# Reading a minibinder's interface with an IclR-type protein

The starting design is a 94-residue minibinder that lays two helices against a largely helical target, an HTH iclR-type domain-containing protein from Caulobacter. The structures and binding changes described here all come from computation, not from laboratory measurement.

Target sequence: MSAEEILLSDNSQVEVAARLGGEFFIRGVEIVARAHGNDLLKGIIFTAIAVANSEAVPVLASERERRPVSVMSIAGSIGIPYETTRRYVNLLVDEGLCTRMGRRGVVITEAALMRPAMLAAGLETYTSFNRLVAALRRAQYAGLSST

Starting design: GRKEEEEEELEEIAEELVAFVEELFSVEEEVMDAIDEIEDDDDDGDGDDEDSEKKILRILIDLYFYVVKAILKMAKLLLKLFRLIREMEDEEES

The predicted pose of the binder on its target:
């Protein structure tokens, strides 16, 4: 069965995944923004730093050394102008959410990970993620339950 | 031809969506298993509640970063899909 046939059919698995994914996206945007003082761009930049610091880490990795990331690399990876990214990184450092590692760039701090707002974002994300997975299972997305 | 390229791109997007959903199922299972293991270890009665709580909190934070990456991946897939659908509709109108 071609992907075109799947996408053109009513109640196609791809259409359901796209719709549920879109709802999940909107909810995720709200969670990220709320975690960072209702500043979505700040939350995106913080997350891009955290992800770059933990690159190649499995989903549930225990402890890993953080690799610094440069402002230039962050700006390039998310497609945001360098000067905007630099200003936000300066704000994050001033707030103690990131630390400069000389010319190698920045890393997120342990204090940032353990903030009440970050812990709340983690719980909200867990709830939103479980709801998405449950909804996808009810829609029988990934291979149709034939039981 | 251009129509064949669009059909191939559509198949690729559909395959990525399916793979993404399968990844979500796997991650949810891994998270639940990891939490269950921590709670089982805590039941031995000599547990340090602070250690178990810190381990669970770390799992939730790791899940948060995973989910934000997944949101970005989903947004990219949806944008590719909407762009392709719009191009296909424009070709039919012309």
């Amino acid at each position: 069965m071609s992907a075109e046939e799947i996408l053109l059919s009513d109640n196609s698995q791809v259409e359901v995944a796209a719709r549920l994914g879109g709802e999940f996206f909107i909810r995720g945007v709200e969670i990220v923004a709320r975690a960072h003082g209702n500043d979505l761009l700040k939350g995106i930049i913080f997350t891009a730093i955290a992800v770059a610091n933990s690159e190649a880490v499995p989903v549930l990795a225990s402890e890993r050394e953080r690799r610094p990331v440069s402002v230039m690399s962050i700006a390039g990876s998310i497609g945001i102008p360098y000067e905007t990214t630099r200003r936000y990184v300066n704000l994050l450092v001033d707030e103690g959410l990131c630390t400069r590692m000389g010319r190698r760039g920045v890393v997120i701090t342990e204090a940032a990970l353990m903030r009440p707002a970050m812990l709340a974002a983690g719980l909200e994300t867990y709830t939103s993620f479980n709801r998405l997975v449950a909804a996808l299972r009810r829609a029988q997305y990934a291979g149709l339950s034939s039981t | 031809g251009r129509k064949e390229e669009e059909e191939e791109e559509l198949e690729e997007i559909a395959e990525e969506l399916v793979a993404f959903v399968e990844e979500l199922f796997s991650v949810e299972e891994e998270v639940m298993d990891a939490i269950d293991e921590i709670e089982d270890d805590d039941d031995d009665g000599d547990g340090d509640d602070e250690d178990s709580e810190k381990k669970i909190l770390r799992i939730l934070i790791d899940l948060y970063f995973y989910v934000v990456k997944a949101i970005l991946k989903m947004a990219k897939l949806l944008l590719k899909l909407f762009r392709l659908i719009r191009e296909m509709e424009d070709e039919e109108e012309s």

The binder's first helix runs past target L7, F129, V133 and L136, while its second lies against target F24, V32, F46 and T125. Each variant makes one edit to the binder's running best, initially the starting design.

## The edges of the interface

Q: Rank I35W against the running best: which binds the target more strongly?

A: Neither; the predictions look equivalent. Binder I35, in the first helix, only grazes target Y126, and tryptophan finds no lasting contact. The extra bulk seems to go unused, and isoleucine stays.

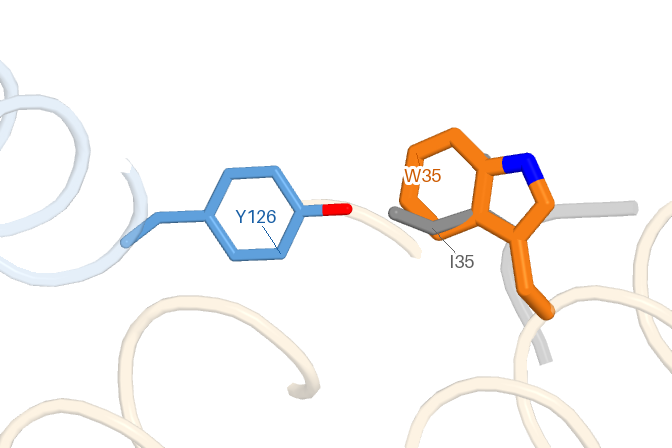
I35W beside target Y126, with the old side chain gray, the new one orange and target residues blue. Only one of the repeated predictions is pictured each time, with dashes for its possible hydrogen bonds; a bond that most other predictions lack is treated as absent in the text.

Q: Would the L81F variant outcompete the running best?

A: Plausibly not; they are modelled as evenly matched. In the second helix, leucine brushes target L7, whereas phenylalanine rests on target V14. This peripheral contact brings no evident advantage, so leucine stays.

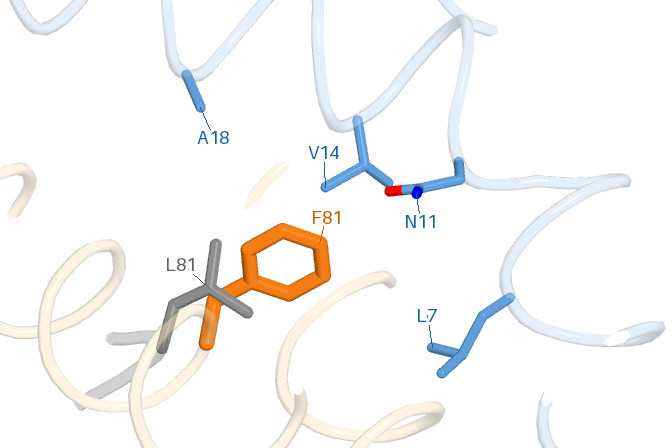
L81F with target L7, N11, V14 and A18.

## Along the second helix

Q: Would V67Q be a stronger or a weaker candidate for binding?

A: Much stronger, the prediction suggests, and it joins the running best. Valine sits against target F24, T125 and F129. Glutamine lies against target G28 and T125 and hydrogen-bonds to T125. Its longer side chain probably gives that hydroxyl a polar partner in greasy surroundings. Contacts also shift elsewhere, and the gain comes despite a lost salt bridge between binder E28 and target R137.

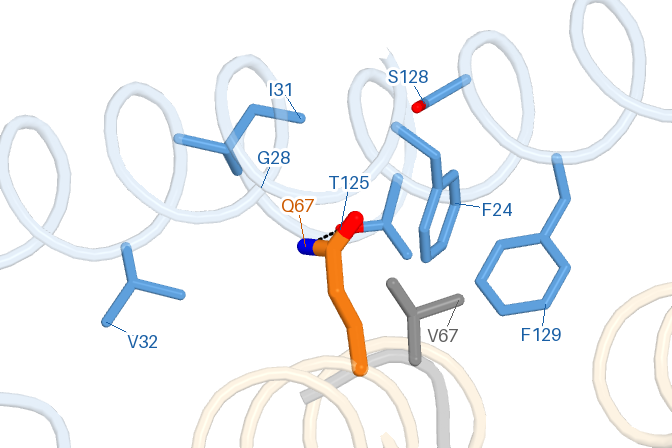
V67Q among target F24, G28, T125 and F129.

Q: Which binds more strongly, A75G or the running best?

A: The running best, by prediction. Alanine and glycine both make only glancing contact with target F25, so local packing explains little. Glycine's flexibility may weaken the helix.

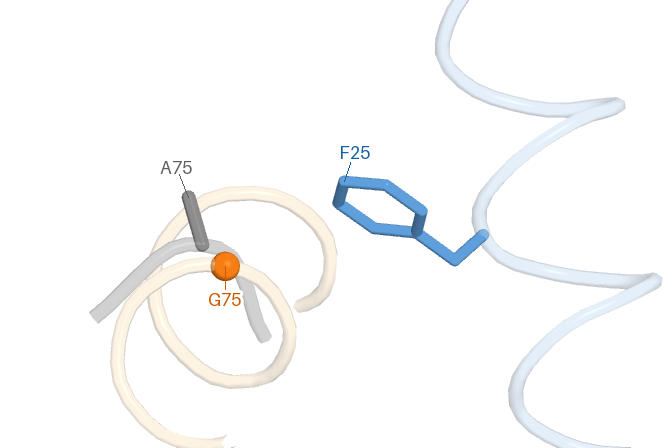
A75G next to target F25.

Q: Would V68Q outcompete the running best?

A: No, it is expected to lose badly. Valine nestles among target V32, I44 and T47, and with glutamine the binder has no reliable placement. This mostly nonpolar pocket probably cannot accommodate a longer, polar group, although the same swap helps one position earlier.

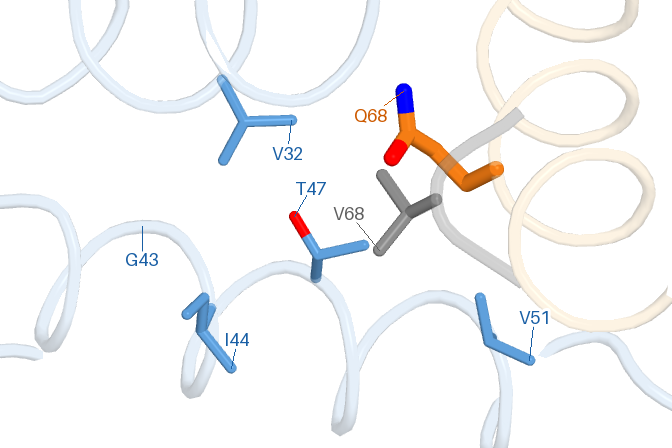
V68Q with target V32, I44 and T47.

Q: Is F65M a stronger or a weaker candidate?

A: Weaker, as modelled. Phenylalanine spans target F46, T47, A50 and L113. Methionine keeps T47 and A50 but trades the other two for target V51 and V59. A flexible chain apparently fills this site less well than a broad ring.

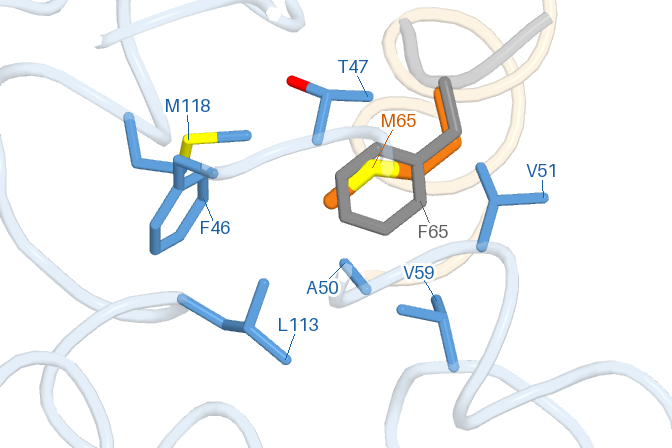
F65M among target F46, T47, A50, V51, V59 and L113.

Q: How does Y64L rank against the running best?

A: The running best is predicted to bind far more strongly. Tyrosine contacts target I31, V32, M118 and A121 and hydrogen-bonds to target H36. With leucine, no dependable pose emerges. Greasiness alone seems a poor substitute for the ring and its hydroxyl.

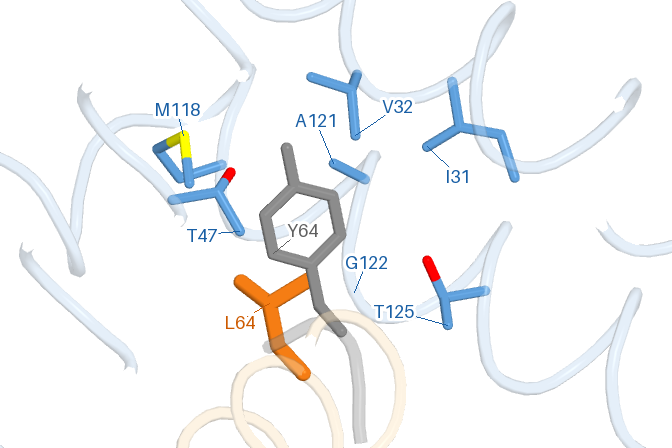
Y64L with target I31, V32, M118 and A121.

## Near the start of each helix

Q: Would L10K outcompete the running best?

A: No, the prediction has it losing. Leucine, in the first helix, covers target A3 and I6, while lysine holds no stable contact. This nonpolar patch probably suits a charged side chain poorly, and the return of the binder E28 salt bridge to target R137 does not make up the difference.

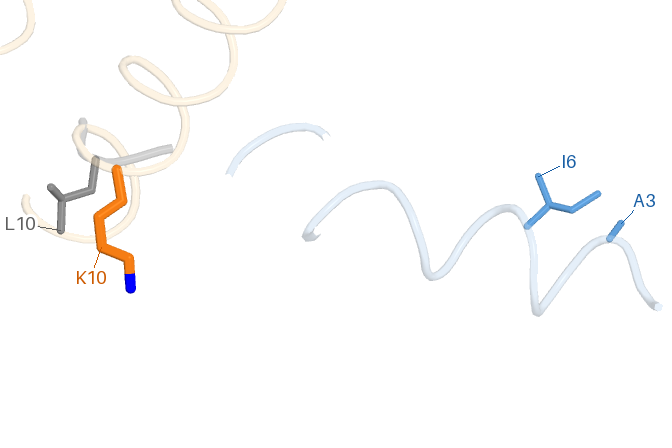
L10K near target A3 and I6.

Q: Would K54W make a stronger or a weaker candidate?

A: Stronger, by the computed comparison, so it joins V67Q in the running best. Lysine, early in the second helix, has no consistent partner, but tryptophan settles against target M114. A wide ring on a methionine plausibly extends the hydrophobic interface, even though binder R58 now lies near the like-charged target R66.

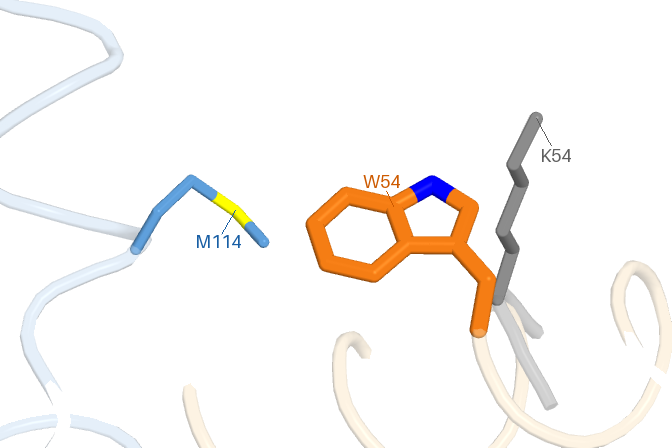
K54W beside target M114.

## Around the target's Y126 and F129

Q: Rank Y66H against the running best: which binds more strongly?

A: The running best is expected to. Tyrosine, in the second helix, leans on target F129, which histidine hardly reaches. The smaller, more polar ring likely covers less of that phenylalanine.

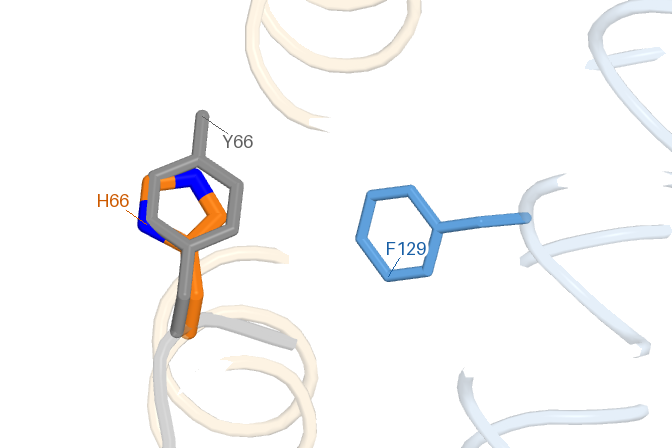
Y66H next to target F129.

Q: Would I61V outcompete the running best?

A: Plausibly not; they are predicted to be level. Isoleucine, also in the second helix, touches target L113, and valine instead meets target M118 and L119. One hydrophobic contact seems to stand in for another, and isoleucine stays.

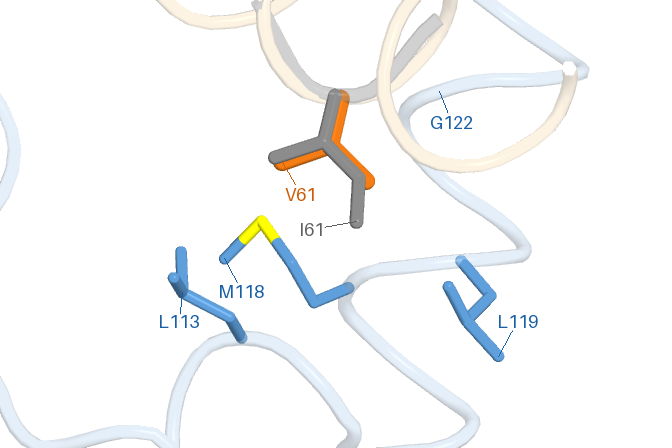
I61V with target L113, M118 and L119.

Q: Is I35L a stronger or a weaker candidate?

A: Much weaker, in the model. Isoleucine now rests on target Y126, and so does leucine, so that contact does not explain the drop. Elsewhere, binder Y64 loses its hydrogen bond to target H36, binder Q67 leaves target F129, and binder V68 leaves target V32. The edit may disturb the seating of the second helix, although tryptophan here is tolerated in the starting design.

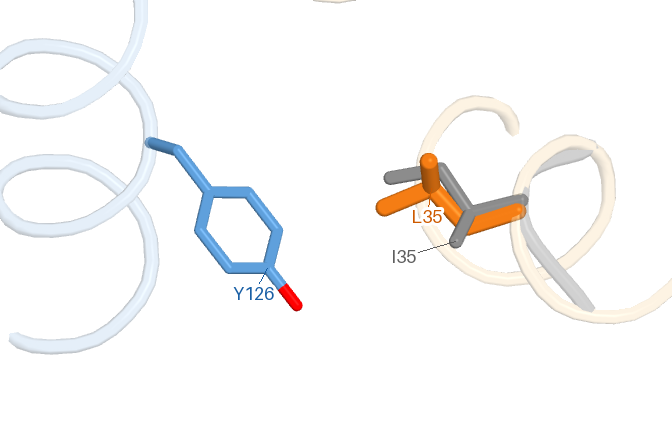
I35L beside target Y126.

Q: Which binds more strongly, L24Y or the running best?

A: The running best, by a wide predicted margin. Leucine, midway along the first helix, fits among target F24, F129 and L132. Tyrosine leaves the binder's position uncertain, perhaps because this pocket demands a close match in shape.

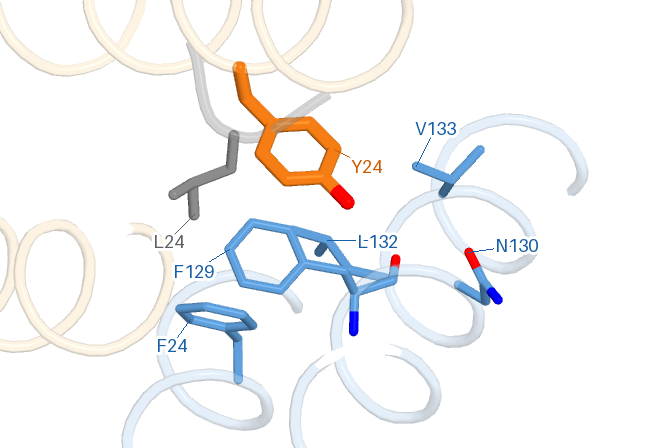
L24Y, laid onto the running best's pose, among target F24, F129 and L132.

## Facing the target's A17 to F24 stretch

Q: Would L78Y outcompete the running best?

A: Plausibly not; the computed result is about even. Leucine, in the second helix, has no regular partner. Tyrosine lies against target G22 and hydrogen-bonds to the backbone of target A18 and G22. Those bonds may merely replace bonds to water, and leucine stays.

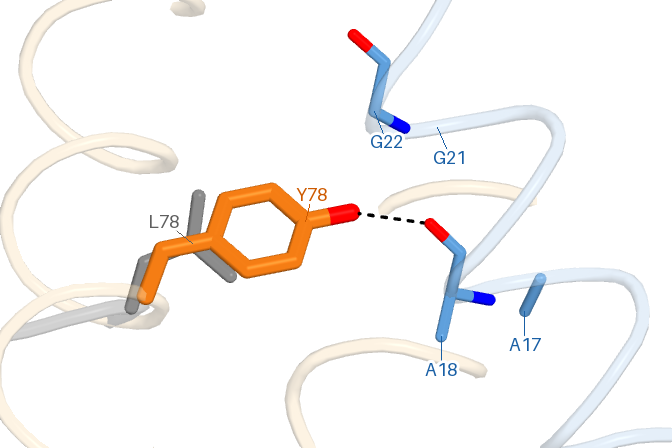
L78Y near target A18 and G22.

Q: Would L24I be a stronger or a weaker candidate?

A: Weaker, the prediction indicates. Isoleucine keeps leucine's contacts with target F129 and L132 but exchanges target F24 for L136. The two side chains are the same size, so shape again seems to matter.

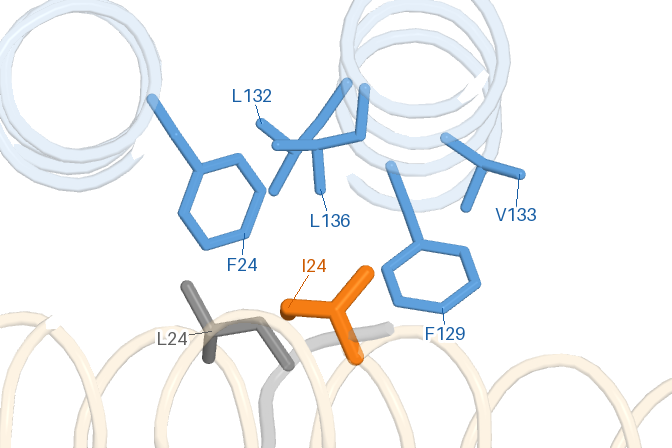
L24I with target F24, F129, L132 and L136.

## The aromatic pair of the second helix

Q: How does Y64Q rank against the running best?

A: Far below it in predicted binding. Tyrosine sits among target I31, V32, A35, M118 and A121 and bonds to target H36, whereas glutamine yields no trustworthy pose. Neither a polar nor a greasy replacement serves, suggesting that the site needs tyrosine's combination of reach, ring and hydroxyl.

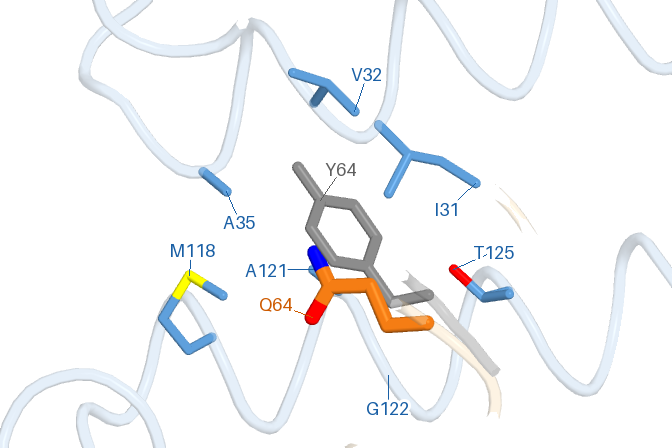
Y64Q among target I31, V32, A35, M118 and A121.

Q: Would F65T outcompete the running best?

A: No, it is modelled as losing heavily. Phenylalanine engages target F46, T47, A50, L113 and M118, and threonine gives them all up for target V51 and V59. Smaller and more polar than methionine, it probably leaves even more of the pocket unfilled.

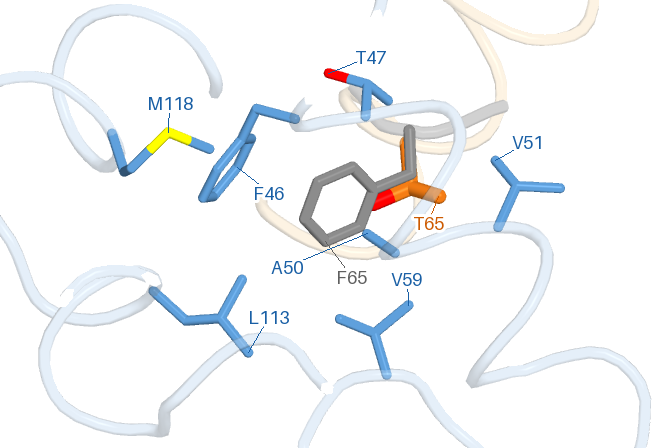
F65T with target F46, T47, A50, V51, V59, L113 and M118.

## The first helix at the target's A17 and A18

Q: Is L17H a stronger or a weaker candidate?

A: Neither; it seems equivalent in prediction. Both side chains lie against target A17 and A18, and histidine adds hydrogen bonds to their backbone. The cost of taking its ring out of water may cancel that benefit, and leucine stays.

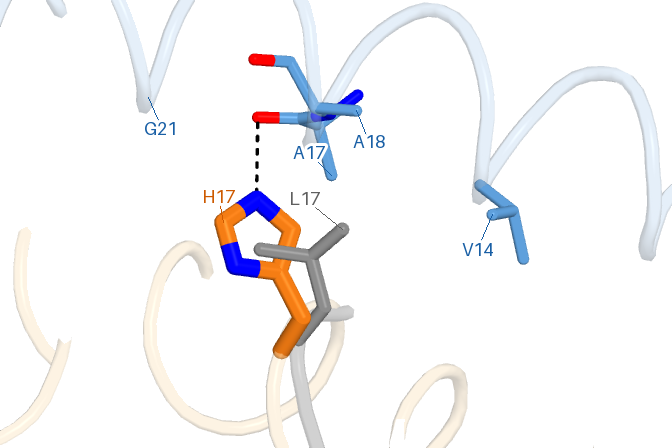
L17H beside target A17 and A18.

## What the target wants

The best design overall is K54W+V67Q. It is predicted to bind far better than the starting design, with a confidently modelled interface.

Final design: GRKEEEEEELEEIAEELVAFVEELFSVEEEVMDAIDEIEDDDDDGDGDDEDSEWKILRILIDLYFYQVKAILKMAKLLLKLFRLIREMEDEEES

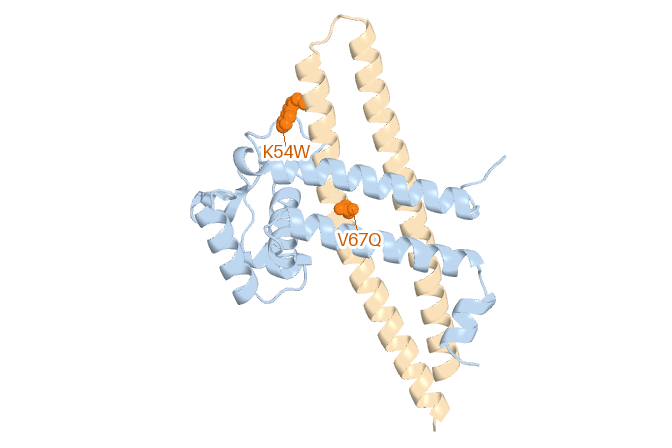
The whole final complex, with the target pale blue, the binder pale orange and the changed side chains as orange spheres.

The predictions favor a closely fitted hydrophobic core with well-placed polar groups. On the binder's second helix, that means tyrosine at 64 reaching target H36, phenylalanine at 65 against target F46 and L113, glutamine at 67 bonding to target T125, and compact valine at 68. Tryptophan at 54 adds cover for target M114, and tyrosine at 66 does so for target F129. On the first helix, they favor leucine at 24 between target F24 and F129, leucine at 10, and isoleucine over leucine at 35.

They disfavor replacing the rings at binder positions 64 to 66 with smaller groups, reshaping 24, and placing glutamine at 68, lysine at 10 or glycine at 75. Binder positions 17, 61, 78 and 81 tolerate the edits tried, but new contacts there, even hydrogen bonds, bring no predicted gain.